# Side-chain changes at a nanobody interface with a LuxR family regulator

The starting design was a nanobody modelled against a largely helical surface of a putative LuxR family two-component response regulator from Streptomyces. Nothing was tested at the bench: all structures and effects on binding were computed.

Target: MGRGSAVRARALGGLLRTRRARPRRGALPGSRAVIGELVWDARREVLAIVTGRLGRYWWLRPLGGGREWNAGPDEVRSLPDPGTYAKEPATAPALPVAEDALACRLGTTTREDIAHYTRLLREQAEALLGAGVPEETADMARALLDSPPSREEPAFAAYAHMQDLARLLRHHLRREGEASTARCEAARSEVARCEAAS

Starting design: QVQLQESGGGLVQPGGSLRLSCAASGFKISYYNMYWVRQAPEKGLEWVSVISVWEGDPYYADSVKGRFTVSRDNAKNTLYLQMNSLKPEDAAQYYCAKRQSRDSGDPGGVRGQGTQVTVSS

Predicted starting complex, target first:
């Protein structure tokens, strides 16, 4: 009888052991939060690792070092495992992911965090090739993709590879954004000129 | 055929300087992370530096930070290592390498025959 309190505390404690309806992909389960899961914080536009849960809020840490924060359930998206990625839409946009990776510092970014960024950035670089990009961009992407990370290389080499992937994506995606804006402005100017002439 | 040829090694006094060159053929160095590695007698390979595809972000082993500078000339397809304030522990065979997919633990995949740097006492 003497340890009944401890057993009751585990069984009854303030810990919620609620069972909810089957969780959707892209949302974290309501119970048994997946500590260590890689997620996308859509409000802050950064990757994060789940470090805990308090009520409805998630505790998150940045990948490149820094202070933890909390986020509401609607601000955070699960990233699918590689094997299930094709069944759900991508939830982490390429340009913000690249910019997040480029904000890191070598001294505060662990090998595991580098591996998380590198996996996503390599997938996004492969998508660049599939979408059709200028030949020089494609050649650089292929060269980077031909050189996967190795456990035997030092952390700075793995970090350099991650940074180069991020720069390729940022460079290309910013140029695409600028080109699209210029086409929209040219189209509006064309319409205005045609209307003035009639 | 991919080939790398190192040069510029030699004998130098402690505190002196050398500039190593690595001429590449069969591929464009501007598209790859390029590496300098070194091997001293009876020691394993040591990663010295990497230069990224993009400007301004070379990385260095702690043992050479502030003394060594890696650079490249894409028009000449040539990688460089400027070594300043040389120490006896820097004496080694120096290789440049192209990063390549290997799961073997070799630090550079494709590399040249190397160039010897000797630091006299």
């Amino acid at each position: 009888m003497g340890r009944g309190s401890a057993v009751r505390a585990r069984a009854l404690g303030g810990l919620l052991r609620t069972r909810r309806a089957r969780p959707r992909r892209g949302a974290l389960p309501g119970s048994r939060a997946v500590i260590g899961e890689l997620v996308w914080d859509a409000r802050r536009e950064v990757l994060a690792i789940v470090t805990g849960r308090l009520g409805r809020y998630w505790w998150l840490r940045p990948l490149g070092g820094g202070r933890e924060w909390n986020a509401g359930p609607d601000e955070v998206r699960s990233l699918p495992d590689p094997g299930t990625y094709a069944k759900e839409p991508a939830t982490a946009p390429a340009l913000p992911v690249a910019e997040d990776a480029l904000a890191c510092r070598l001294g505060t970014t662990t090998r595991e965090d580098i591996a998380h960024y590198t996996r996503l950035l390599r997938e996004q670089a492969e998508a660049l090739l599939g979408a059709g990009v200028p030949e020089e961009t494609a050649d650089m992407a292929r060269a980077l993709l031909d050189s996967p990370p190795s456990r035997e290389e030092p952390a700075f080499a793995a970090y350099a590879h991650m940074q180069d992937l991020a720069r390729l994506l940022r460079h290309h995606l910013r140029r695409e954004g600028e080109a699209s804006t210029a086409r929209c402005e040219a189209a509006r100017s064309e319409v205005a000129r045609c209307e003035a002439a009639s | 055929q991919v080939q790398l040829q190192e040069s510029g090694g030699g004998l130098v006094q402690p505190g002196g300087s050398l500039r190593l060159s690595c001429a590449a053929s069969g591929f464009k160095i501007s598209y790859y992370n390029m590496y300098w590695v070194r091997q001293a007698p009876e020691k394993g390979l040591e990663w010295v530096s990497v230069i990224s595809v993009w400007e301004g972000d070379p990385y260095y082993a702690d043992s050479v930070k502030g003394r060594f500078t890696v650079s490249r000339d894409n028009a000449k397809n040539t990688l460089y290592l400027q070594m300043n304030s040389l120490k006896p522990e820097d004496a080694a065979q120096y290789y440049c390498a192209k990063r390549q997919s290997r799961d073997s633990g070799d630090p550079g995949g494709v590399r040249g025959q190397g160039t010897q740097v000797t630091v006299s006492s």

Numbering runs sequentially along each chain, without an antibody scheme. Below, residues numbered up to 121 are the nanobody's and higher numbers are the target's.

In CDR1, Y31 lay against target D139 and M140, Y32 against A143 and Y35 against A157, while N33 hydrogen-bonded to D164. CDR2 covered the helical stretch from F156 to L168, and framework W47 rested on E153 and P154. From CDR3, R99 reached into the target loop bearing S147 and E153. Each variant was compared with its parent, the best design up to that point.

## 1. W54F

The CDR2 change W54F strengthened predicted binding. Tryptophan had contacted target M140, D164, R167 and L168, and phenylalanine kept all but D164. The smaller ring may have fitted more comfortably among the methionine, the leucine and the arginine's aliphatic stem. Although nanobody D57 lost its salt bridge to R167, this variant became the parent.

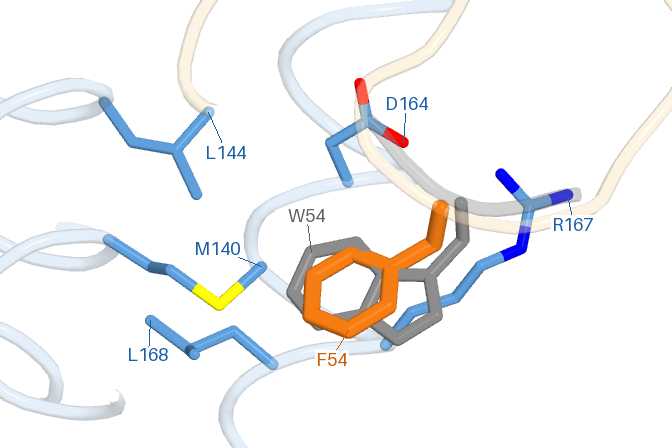
W54F, with the old side chain in gray, the new one in orange and target M140, L144, D164, R167 and L168 in blue. Only one of the repeated predictions is pictured each time, with dashes for its possible hydrogen bonds; the text counts only contacts that most of the models share.

## 2. D57I

Predicted affinity increased with D57I, also in CDR2. The aspartate no longer had a steady partner, and isoleucine only grazed target R167. Nearby, however, E55 gained a salt bridge to R167, and the F54 backbone a hydrogen bond to D164. Removing one acid may have let its neighbour pair with the arginine. The change was carried forward.

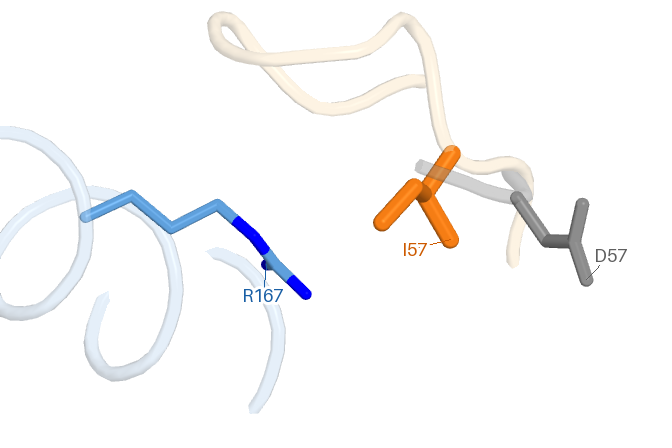
D57I beside target R167.

## 3. V53K and Q100H

Combining V53K in CDR2 with Q100H in CDR3 made predicted binding far weaker. V53 had rested against target D164 and bonded to it through the backbone, whereas Q100 had merely brushed D146. The variant could not be placed reliably on the target. A long, charged lysine may have crowded the valine's site, but neither change was tested alone.

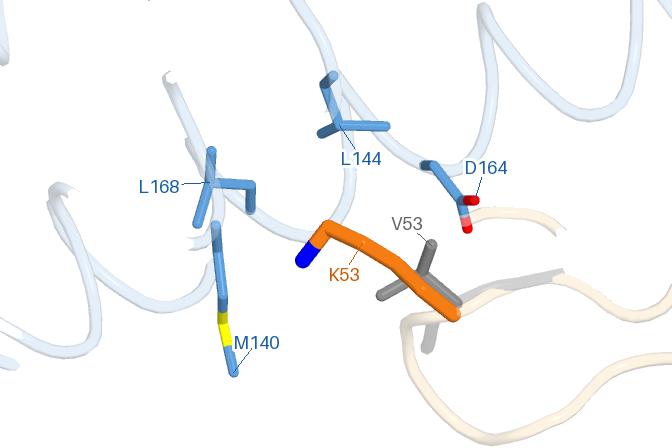
V53K with target M140, L144, D164 and L168.

## 4. Y32W and R102Y

With Y32W in CDR1 and R102Y in CDR3, predicted affinity decreased sharply. In the parent, Y32 lay on target A143 and R102 skimmed D146. No dependable binding arrangement emerged for the variant. Tryptophan might have been too bulky against the helix, although the new tyrosine could also have been responsible.

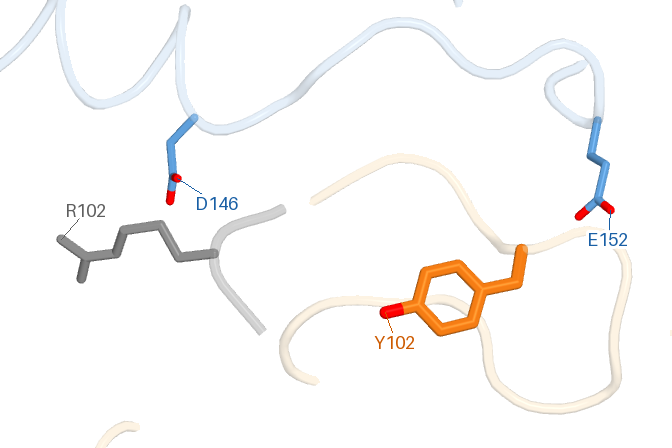
R102Y near target D146 and E152, with the variant laid onto the parent's pose.

## 5. F54V and R102T

The pair F54V and R102T gave weaker predicted binding. Valine kept the backbone hydrogen bond to target D164 and contact with R167 and L168, but no longer packed against M140 or D164. Threonine lost the marginal contact with D146. New contacts from V53 to target L144 and from E55 to H171 did not compensate. Valine was plausibly too short to fill the ring's place, though its effect was not isolated.

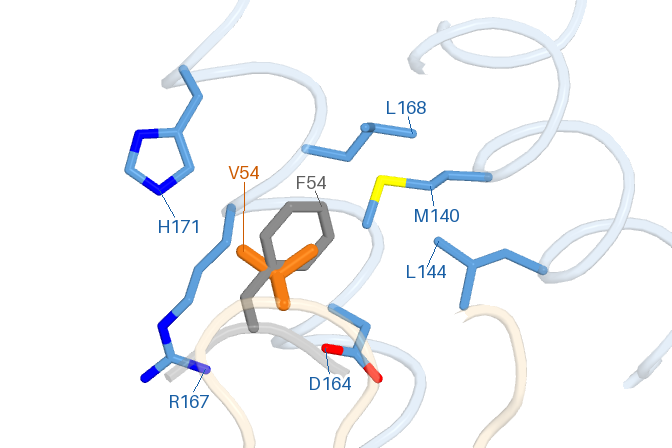
F54V among target M140, L144, D164, R167, L168 and H171.

## 6. Y31R and E55Y

Introducing Y31R in CDR1 and E55Y in CDR2 decreased predicted affinity. Position 31 exchanged packing against target D139 and M140 for a salt bridge to D139, while position 55 made the opposite trade at R167.

Elsewhere, Y35 and S52 gained hydrogen bonds and V53 met target L144, but Y32 left A143, V50 left A160 and N33 lost its bond to D164. The rearranged contacts apparently suited this surface less well than the originals.

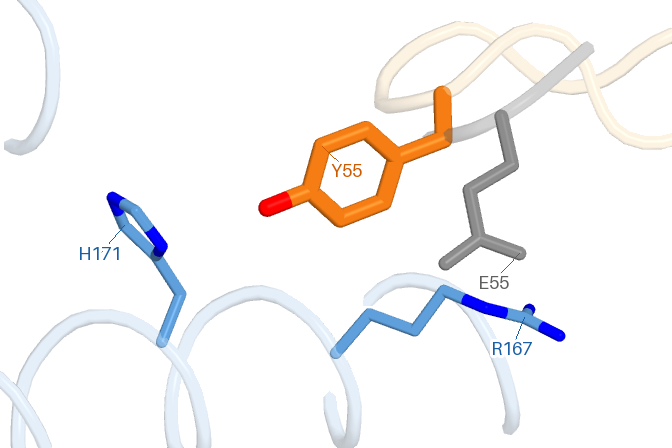
E55Y beside target R167 and H171.

## 7. S101D

Predicted binding was essentially unchanged by S101D in CDR3. Aspartate preserved the backbone-to-backbone hydrogen bond with target D146 and added contact with P148. A main-chain bond requires no particular side chain, which may explain the tolerance. The parent was retained.

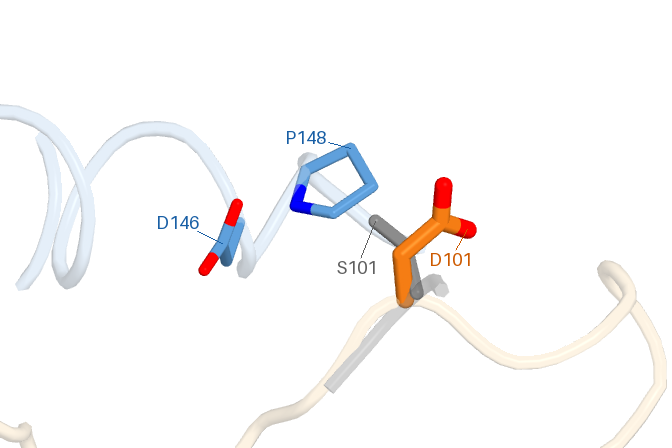
S101D with target D146 and P148.

## 8. S101H

At the same position, S101H left predicted affinity about level. Histidine had no steady target contact, so the bond to D146 disappeared, while R99 gained packing against target H161. Either these effects offset each other or the bond contributed little. Serine stayed.

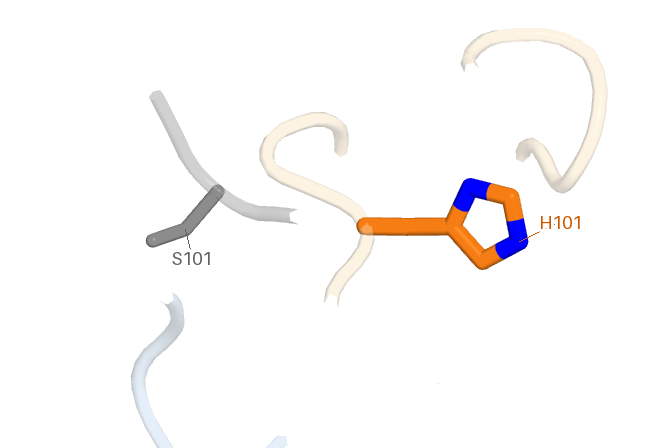
S101H, with the parent laid onto the variant's pose and no target residue close enough to draw.

## 9. Y32F

The CDR1 change Y32F made no appreciable difference to predicted binding. Phenylalanine covered target A143 as tyrosine had, and R99 gained a hydrogen bond to S147. The tyrosine hydroxyl seemed dispensable, as might be expected for a ring resting on a nonpolar alanine. The change was not adopted.

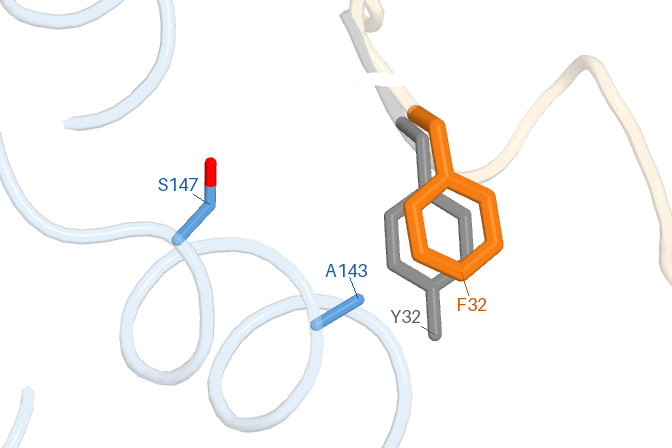
Y32F near target A143 and S147.

## 10. R99D

Reversing a CDR3 charge with R99D greatly decreased predicted affinity. Arginine had lain against target S147 and formed a salt bridge with E153, whereas the aspartate variant had no reliable placement. A short acidic side chain could not replace that bridge and would probably be repelled by the glutamate.

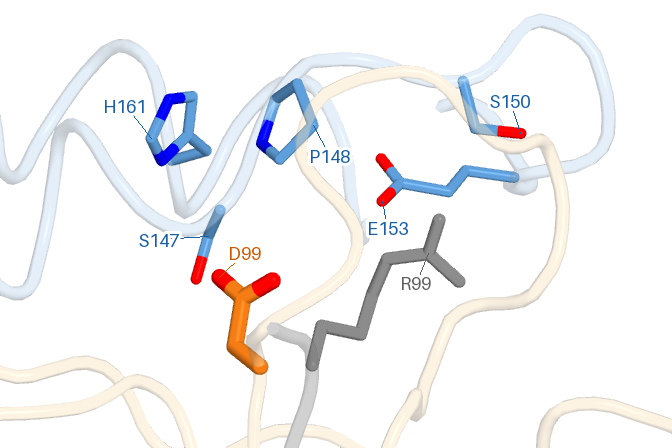
R99D laid onto the parent's pose, with target S147, P148, S150, E153 and H161.

## 11. Y35I and R102H

Together, Y35I in CDR1 and R102H in CDR3 produced stronger predicted binding. The old side chains had only grazed target E153 and D146, respectively, and neither replacement made steady contact. V50 shifted from target A160 to A157, R99 gained packing against H161, and S101 lost its backbone bond to D146. These contacts did not clearly explain the gain. Both changes passed into the new parent.

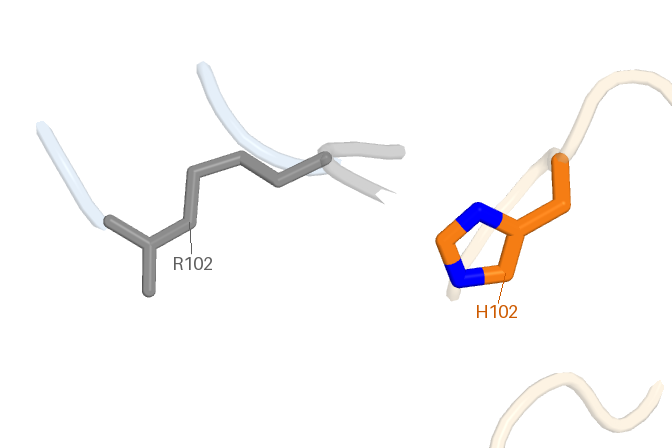
R102H, with the preceding parent laid onto the variant's pose and no target residue near enough to show.

## 12. R99D

When R99D was made in the new parent, predicted binding was again far weaker. Here arginine had hydrogen-bonded with target S147, paired with E153 and leaned on H161. With aspartate, the complex could not be modelled with confidence. The same result in two backgrounds suggested that the arginine's reach and charge anchored CDR3.

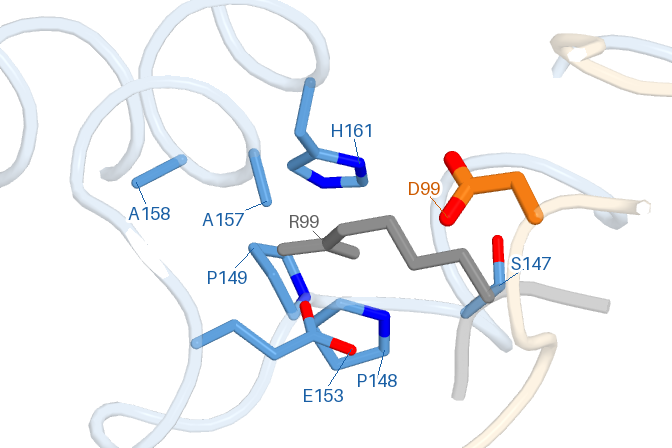
R99D amid target residues including S147, E153 and H161.

## 13. E55D and G105Q

Predicted affinity decreased when E55D in CDR2 accompanied G105Q in CDR3. Aspartate, one methylene shorter than glutamate, scarcely reached target R167, and the salt bridge was lost. F54 also lost packing against D164, while V50 regained A160. Position 105 had no steady target contact before or after. The missing bridge was a plausible cause, but replacing a flexible glycine could also have strained CDR3.

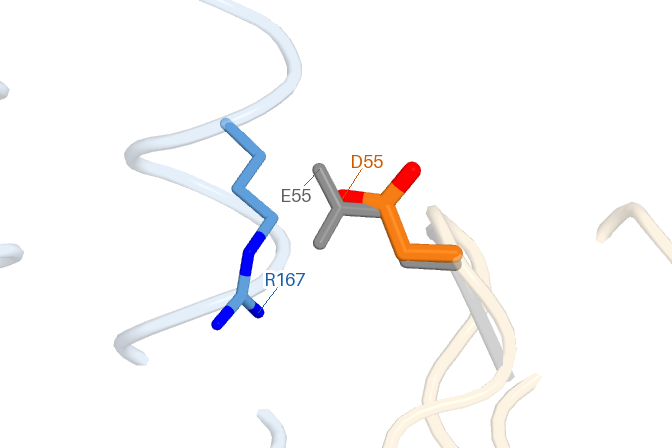
E55D beside target R167.

## 14. Y32H and F54M

The variant carrying Y32H and F54M roughly matched its parent in predicted affinity. Histidine still rested on target A143. Methionine retained M140, R167 and L168 and reached H171, but gave up the interactions with D164. Y31, W47 and V50 added packing, while R99 lost its hydrogen bonding to S147. A flexible hydrophobic chain could apparently stand in for the ring at position 54, at least in this pairing. Neither change was kept.

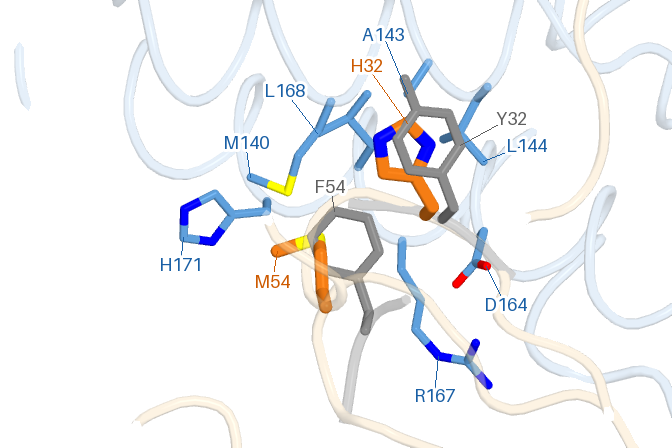
F54M and Y32H with target residues including M140, A143, R167, L168 and H171.

## 15. V50W

In CDR2, V50W led to much weaker predicted binding. Valine had sat against target F156 and A157, and tryptophan extended to E153 and A160 as well. Y31, W47 and F54 gained contacts, but W47 lost E153 and A157, and V53 lost its backbone bond to D164. The large indole probably displaced its neighbours from better positions.

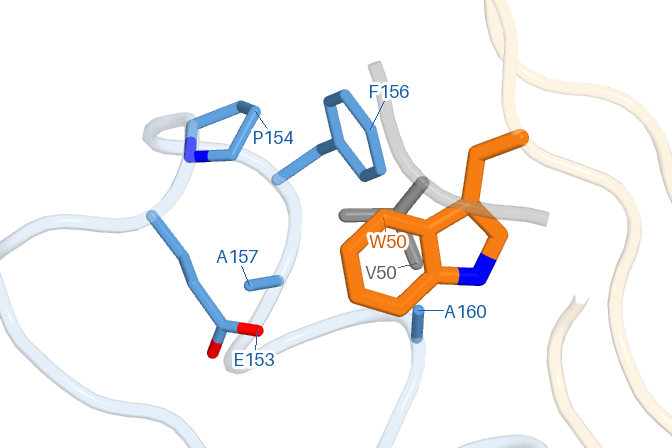
V50W with target E153, P154, F156, A157 and A160.

## What the predictions favored

The best design overall was variant 11, carrying Y35I, W54F, D57I and R102H. Its interface was modelled with confidence, and its predicted binding was far stronger than that of the start.

Final design: QVQLQESGGGLVQPGGSLRLSCAASGFKISYYNMIWVRQAPEKGLEWVSVISVFEGIPYYADSVKGRFTVSRDNAKNTLYLQMNSLKPEDAAQYYCAKRQSHDSGDPGGVRGQGTQVTVSS

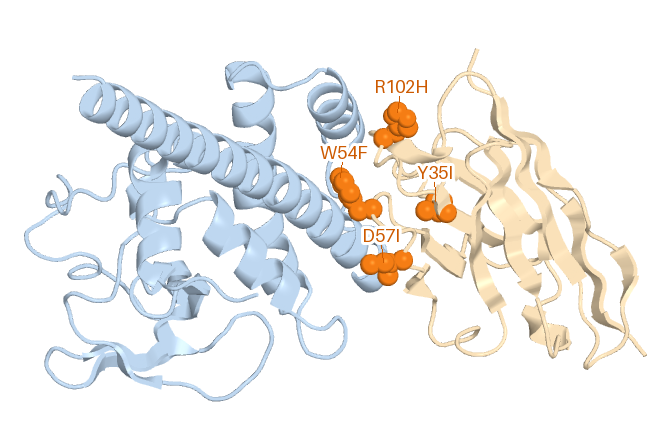
The final complex, with the target in pale blue, the nanobody in pale orange and side chains that differ from the start as orange spheres.

The predictions favored a binder that combined well-sized hydrophobic groups with salt bridges. At position 54, phenylalanine suited the target patch around M140 and L168 better than tryptophan, and methionine appeared acceptable. A compact valine at 50, alongside W47 and Y59, fitted the surface around F156. Y31 covered D139 and M140, and a single ring at 32 sufficed for A143. N33 and the backbone at 53 and 54 supplied hydrogen bonds to D164.

Long charged side chains served the target's exposed charges: arginine at 99 for E153 and, less certainly, glutamate at 55 for R167, with isoleucine preferred over another acid at 57. Position 101 was tolerant. The clearest things to avoid were an acid at 99 and great bulk at 50, while paired changes also cast doubt on lysine at 53, tryptophan at 32 and a short side chain at 54.